# Fitting a nanobody to a DUF1905 protein

How can a binder grip a surface that is partly oily and partly charged? This site on a bacterial DUF1905 domain-containing protein sets hydrophobic side chains among acidic and basic ones, so both shape and charge are at issue. All structures and outcomes here are computed, with nothing measured in a laboratory.

Target sequence: MTSQKIKFQAKLLKNPDMDASYIEIPFDVEALFGKKRVLVDVLIDGFSYHGQLVRMKTECHILGVRREIRKSINKTYGDTVNIELKERIK

Starting nanobody: EVQLVESGGGLVQPGGSLRLSCAASGRTINFYLYGWFRQAPGKGRELVASILVKTGTKYYPDSVEGRFTISRDNAKRMVYLQMNSLRAEDTAVYYCAAESLTPGGETIKYWGQGTQVTVSS

Here is the predicted structure of the unmutated complex.
Amino acid sequence: MTSQKIKFQAKLLKNPDMDASYIEIPFDVEALFGKKRVLVDVLIDGFSYHGQLVRMKTECHILGVRREIRKSINKTYGDTVNIELKERIK
Amino acid sequence: EVQLVESGGGLVQPGGSLRLSCAASGRTINFYLYGWFRQAPGKGRELVASILVKTGTKYYPDSVEGRFTISRDNAKRMVYLQMNSLRAEDTAVYYCAAESLTPGGETIKYWGQGTQVTVSS
Repeated sequence: MTSQKIKFQAKLLKNPDMDASYIEIPFDVEALFGKKRVLVDVLIDGFSYHGQLVRMKTECHILGVRREIRKSINKTYGDTVNIELKERIK
Repeated sequence: EVQLVESGGGLVQPGGSLRLSCAASGRTINFYLYGWFRQAPGKGRELVASILVKTGTKYYPDSVEGRFTISRDNAKRMVYLQMNSLRAEDTAVYYCAAESLTPGGETIKYWGQGTQVTVSS
């Protein structure tokens, strides 16, 4: 099954409680996917990983970016990253 | 109490341009996300542009990328959709949407009544 690939740029933000980062999702996730939590295949600056779009005590949905991923793309907090998302259908 | 009102729709030739406006009226609410959606006859509602209020970060699907631009005027609580290089496939009712949070952390979504855009040769 083929899902729509979604592309955008986002700023890499620091999670204040841990050595991890996240990005803010610039669209209505429920409107696009029909779900409040969405498993996704992610390309971040060409690096591939599995993530989840969630909204937890935040205004917008977010996507976590673990420390090892951030280091693999040689980026730091405040930098802009290029994101491609595709819904992961089990 | 809170209303979103779209304007600027109309009839335009292929290749033409239109600028849609969306005004928020009524009680002041802090929106964190605006979006423009469209719905053509017999089709589902489709997101065509969105913008995060705080950062100005924008999203467009491939179908309109490079042709549509979302923007906003924070002071006026206005959101715009500039539509260039219009095609027959862009014919639809266009809706403005905005999202806020309740004190309890739940999302509230507001919709406008829609404005018709017709692209006809």

Numbering runs sequentially along each chain rather than following an antibody scheme. Target residues are labelled as such; all others belong to the nanobody, whose binding loops are the CDRs. Each variant is compared with the working design, the best so far, which is initially the starting nanobody.

## 1. S50I and L52G

In CDR2, S50 hydrogen-bonds to the target P26 backbone and touches target F27, while L52 rests against target E24, P26 and C60. What happens when one grows and the other shrinks?

Result: The variant is far less likely to bind, by the model, and has no reliable pose. Isoleucine lacks serine's hydroxyl and glycine removes a hydrophobic surface; either could be responsible.

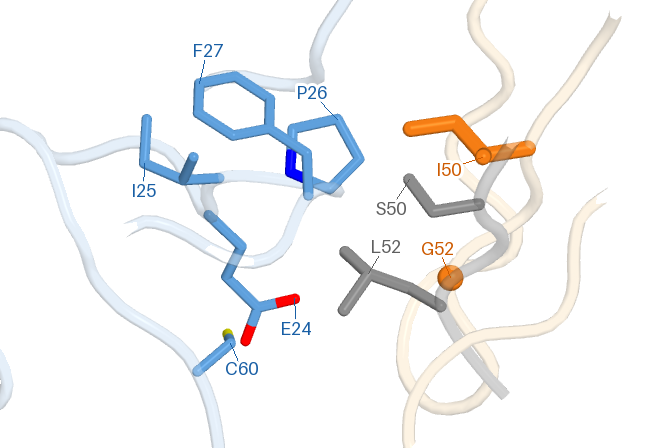
S50I and L52G near target P26, F27 and C60, with old side chains gray, new ones orange and target residues blue. Here and below, any dashes link polar atoms that lie close in one sampled model; the text follows the consensus of the predictions, so the two can differ.

## 2. S50I and Y59L

Y59 in CDR2 covers target I6, P26, F27 and L32. How does leucine fare there, with isoleucine again replacing S50?

Result: Computed binding goes down sharply, and the placement is uncertain. The recurring S50I is a suspect, though losing the aromatic ring may also matter.

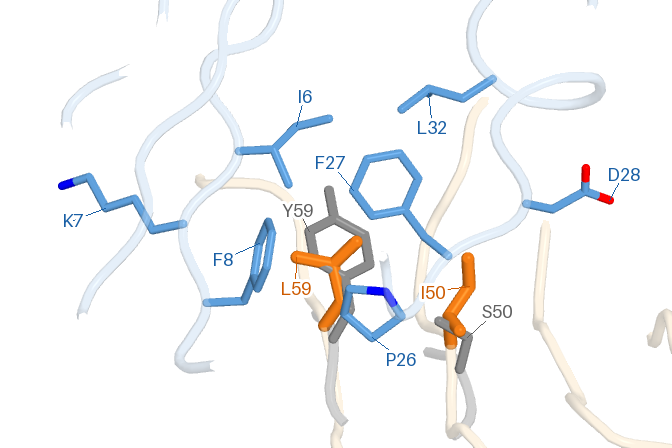
S50I and Y59L beside target I6, P26, F27 and L32.

## 3. Y32R and E99D

Y32 in CDR1 touches target E59 and C60, hydrogen-bonding to the former's backbone. E99 in CDR3 lies against the similarly charged target D28. What do arginine and a shorter acid do?

Result: The modelled interaction gets weaker. R32 keeps the hydrogen bond but leaves target C60 and approaches positive target R55, while D99 still faces target D28. Repulsion plausibly acts at both positions.

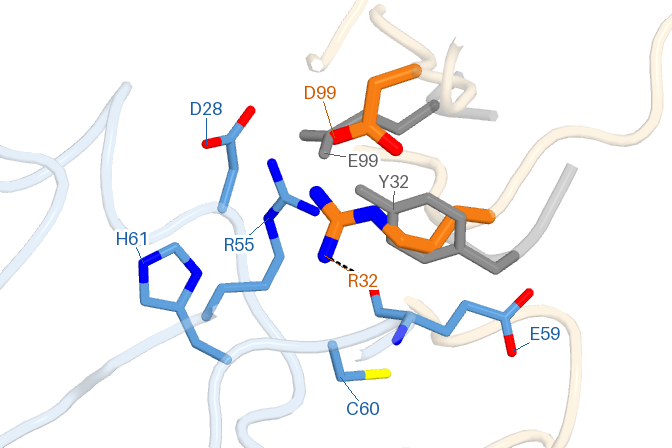
Y32R and E99D with target D28, R55, E59 and C60.

## 4. K58Y and Y59L

K58 in CDR2 only grazes target F8 and P26, while Y59 spans the hydrophobic patch. Can the tyrosine move back one position?

Result: This pair comes out behind in the prediction. Y58 merely brushes target F8. L59 touches target I6, F8 and F27 but loses target P26 and L32, suggesting poorer coverage.

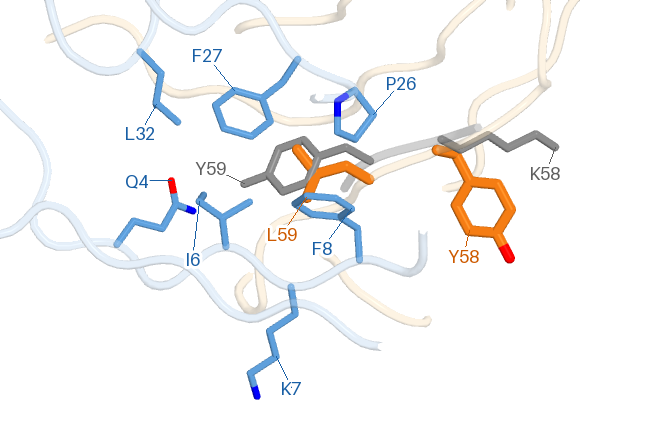
K58Y and Y59L near target I6, F8, P26 and F27.

## 5. L33A and T57S

L33 in CDR1 meets target F27 and D28; T57 in CDR2 meets target P26. What follows from trimming both?

Result: The trimming is predicted to be harmful. S57 hydrogen-bonds to the target Q9 backbone, but A33 has no lasting contact and S50 slips off target F27. Lost packing probably outweighs the new bond.

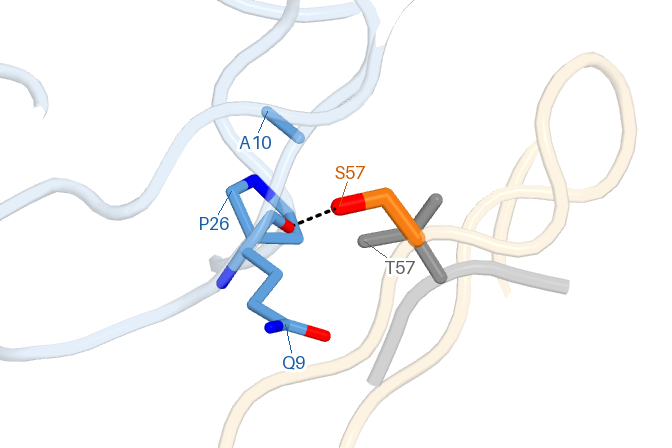
T57S beside target Q9 and P26.

## 6. S50L and L101Y

S50 bonds to the target P26 backbone, and L101 in CDR3 leans on target E59. How do larger residues fare?

Result: Computed binding falls steeply, with no dependable pose. Every variant with a bulky hydrophobe at 50 behaves this way, suggesting a need for something small and polar, though none isolates that mutation.

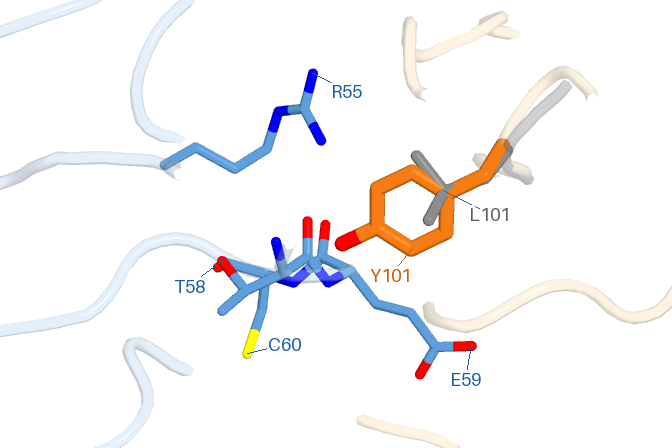
L101Y near target R55, T58 and E59, with the variant laid onto the earlier design's pose.

## 7. Y32R and L101F

Y32 and L101 both touch target E59. Does that neighbourhood suit arginine and phenylalanine?

Result: By the model, this variant is less likely to bind. F101 spreads over target R55, T58 and E59, but R32 again loses target C60 and nears target R55, a plausible shared liability with variant 3.

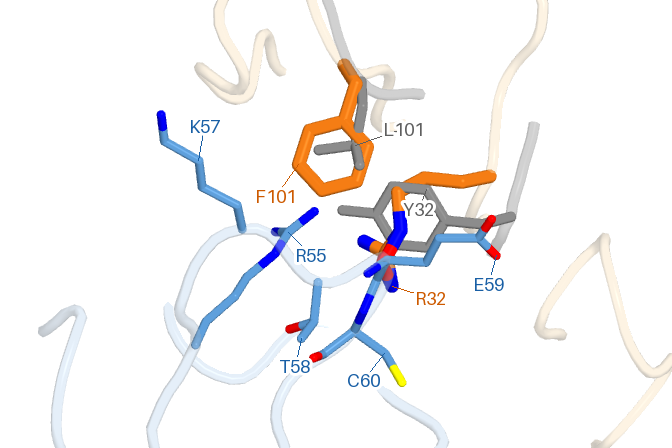
Y32R and L101F with target R55, T58, E59 and C60.

## 8. L33F and G105N

L33 sits against target F27 and D28, and the backbone of G105 in CDR3 hydrogen-bonds to target R55. What does added bulk do?

Result: The modelled interaction gets much weaker, leaving no trustworthy pose. The ring may crowd the interface, or the loop may need glycine's flexibility.

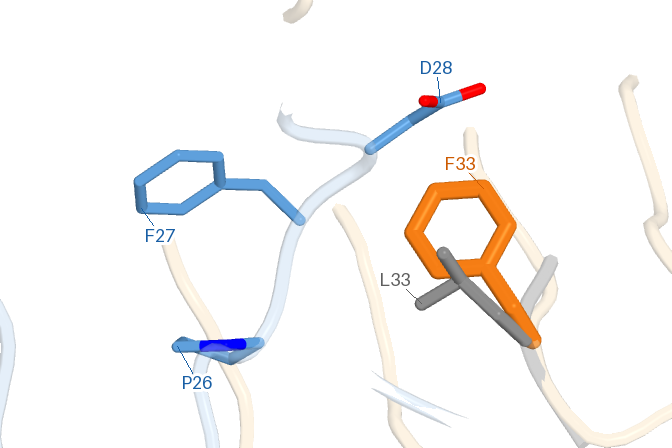
L33F next to target P26, F27 and D28.

## 9. K54R and K58A

In CDR2, K54 has no persistent target contact and K58 skims target F8 and P26. What comes of replacing both lysines?

Result: Computed binding goes up, and this becomes the working design. R54 forms a salt bridge with target E24, while A58 remains peripheral. Elsewhere, E106 pairs with target K36, though Y32 loses its backbone bond and some packing lapses. Arginine's reach is a plausible explanation, but neither mutation is tested alone.

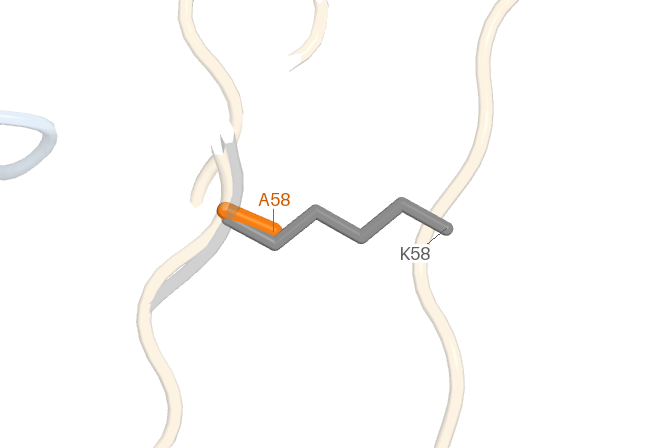
K58A, with no target residue close enough to be drawn.

## 10. T55L and Y59V

T55 in CDR2 lightly touches target E24; Y59 now covers target I6, P26 and F27. How do aliphatic replacements perform?

Result: They come out far behind in the prediction. L55 finds no stable partner, and V59 touches target F8 and P26 but abandons target I6 and F27. As with leucine, a smaller residue seems unable to replace the ring.

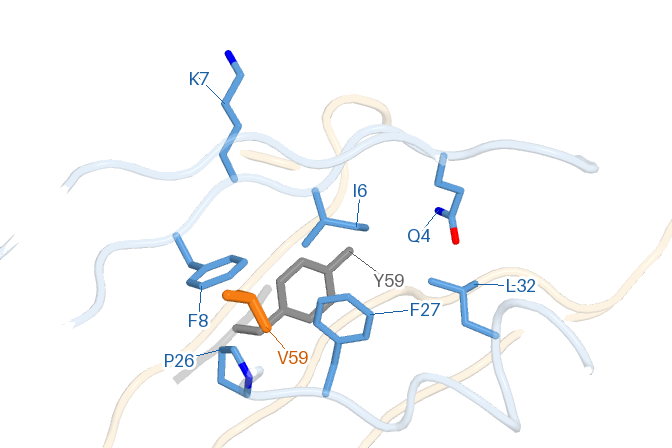
Y59V among target I6, F8, P26 and F27.

## 11. Y32F and E99R

Y32 now hydrogen-bonds to target R55 and touches target E59 and C60, while E99 still faces target D28. What if one loses its hydroxyl and the other reverses charge?

Result: The pair is predicted to be helpful, and both mutations join the working design. F32 keeps the packing without the hydrogen bond. R99 forms salt bridges with target D28 and E30, so turning repulsion into attraction is the likeliest explanation, although the mutations are not separated.

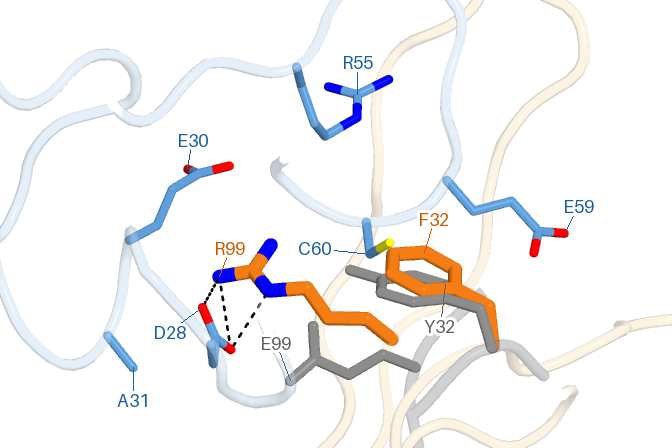
Y32F and E99R with target D28, E30, E59 and C60.

## 12. L52F and T57F

L52 and T57 both meet target P26, and L52 also reaches target C60. How do aromatic rings fit here?

Result: Binding is far less likely, by the model. F52 retains those partners and F57 adds target F8, but F32 loses target C60, L33 loses target F27, and framework L47 loses target L32. The bulk may displace neighbouring residues.

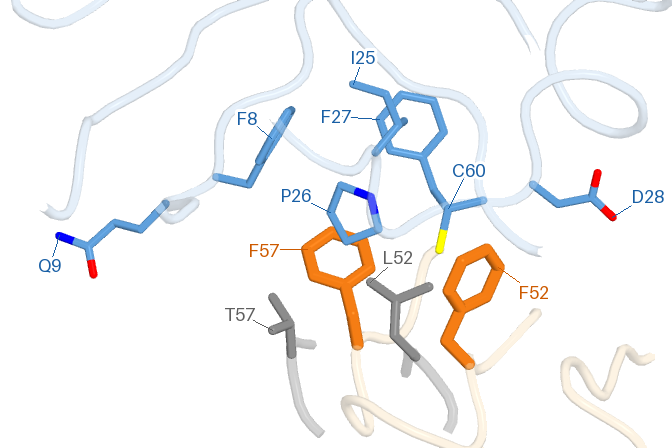
L52F and T57F near target F8, P26 and C60.

## 13. L52I and L101P

L52 lies against target P26 and C60, and L101 against target E59. What do an isomer and a proline change?

Result: The modelled interaction gets stronger, and the working design takes both mutations. I52 keeps the same partners, while P101 hardly reaches target E59. The contacts do not explain the gain; a subtler fit or stiffer CDR3 might.

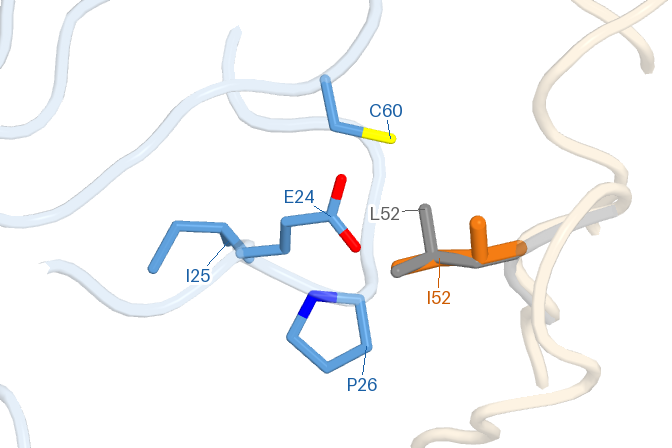
L52I beside target E24, P26 and C60.

## 14. L33M and I52L

L33 contacts target F27 and D28, and I52 contacts target P26 and C60. What happens with methionine at 33 and leucine restored at 52?

Result: Computed binding goes down. Both positions keep their partners, so the contacts offer no explanation. Isoleucine may fit better, but L33M confounds the comparison.

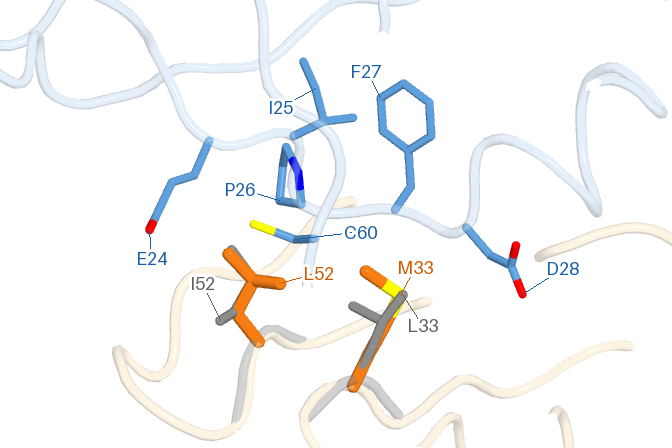
L33M and I52L with target P26, F27, D28 and C60.

## 15. E106G and I108Y

In CDR3, E106 grazes target R55 and I108 has no regular partner. How do glycine and tyrosine behave?

Result: The pair is predicted to be very harmful. The G106 backbone hydrogen-bonds to target E30 and Y108 meets target D28. However, framework F37 and L47 leave target A31 and L32, and R99 nears target R55, suggesting an unfavorable shift in pose.

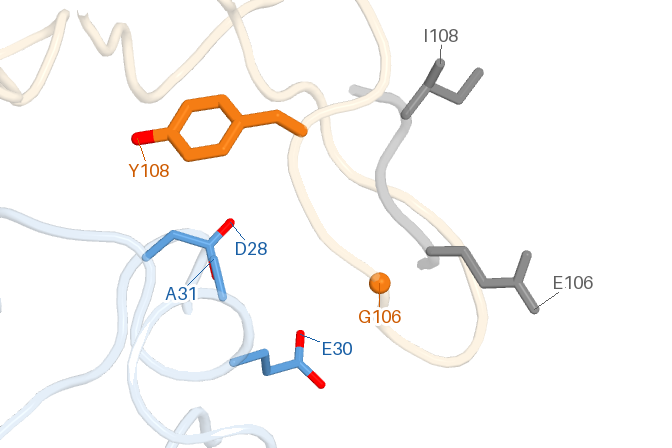
E106G and I108Y near target D28, E30 and A31, with the old binder laid onto the new pose.

## 16. L33M and K109G

L33 touches target F27 and D28, and K109 in CDR3 forms a salt bridge with the latter. What do methionine and glycine do together?

Result: The combination is predicted to be harmless but no improvement, so the working design stands. M33 keeps leucine's partners and G109 loses the bridge. R99, or new hydrophobic contacts from F37, L47 and Y59, may compensate.

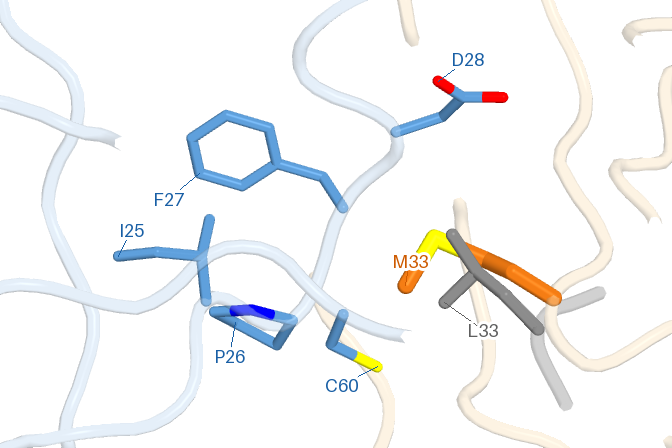
L33M beside target F27 and D28.

## 17. L33M and T57S

L33 rests on target F27 and D28, while T57 now just brushes target Q9 and P26. How do methionine and serine compare?

Result: The prediction is about level, and neither mutation is kept. M33 touches target P26 and F27, and S57 bonds to the target Q9 backbone, while some framework packing is lost. Tolerance here points toward L33A in variant 5 and I52L in variant 14 as the likelier liabilities.

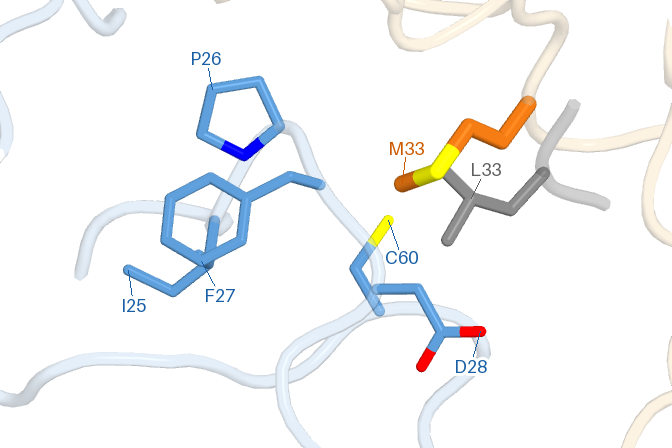
L33M near target P26, F27 and D28.

## What this target wants

Variant 13 is the overall best, carrying Y32F, L52I, K54R, K58A, E99R and L101P. It comes out far ahead of the start in the prediction, with a confidently modelled interface.

Final nanobody: EVQLVESGGGLVQPGGSLRLSCAASGRTINFFLYGWFRQAPGKGRELVASIIVRTGTAYYPDSVEGRFTISRDNAKRMVYLQMNSLRAEDTAVYYCAARSPTPGGETIKYWGQGTQVTVSS

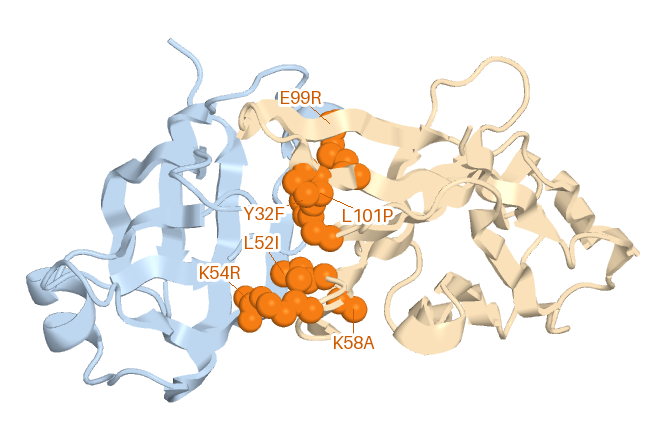
The final complex, with the target pale blue, the binder pale orange and side chains that differ from the start as orange spheres.

The predictions favor closely fitted packing around target P26 and F27: a small hydrogen-bonding serine at 50, tyrosine at 59, isoleucine at 52, and leucine or methionine at 33. F32 covers target E59 and C60, while framework F37 and L47 meet the helical target A31 and L32.

Around that core, they favor arginine at 54 for target E24 and at 99 for target D28 and E30. G105 supplies a backbone bond to target R55, and proline suits 101, while the K109 bridge appears dispensable.

Since mutations come in pairs, individual preferences remain inferences. The predictions argue against bulky hydrophobes at 50, smaller aliphatics at 59, alanine or phenylalanine at 33, paired rings at 52 and 57, acid facing target D28, and arginine at 32 near target R55.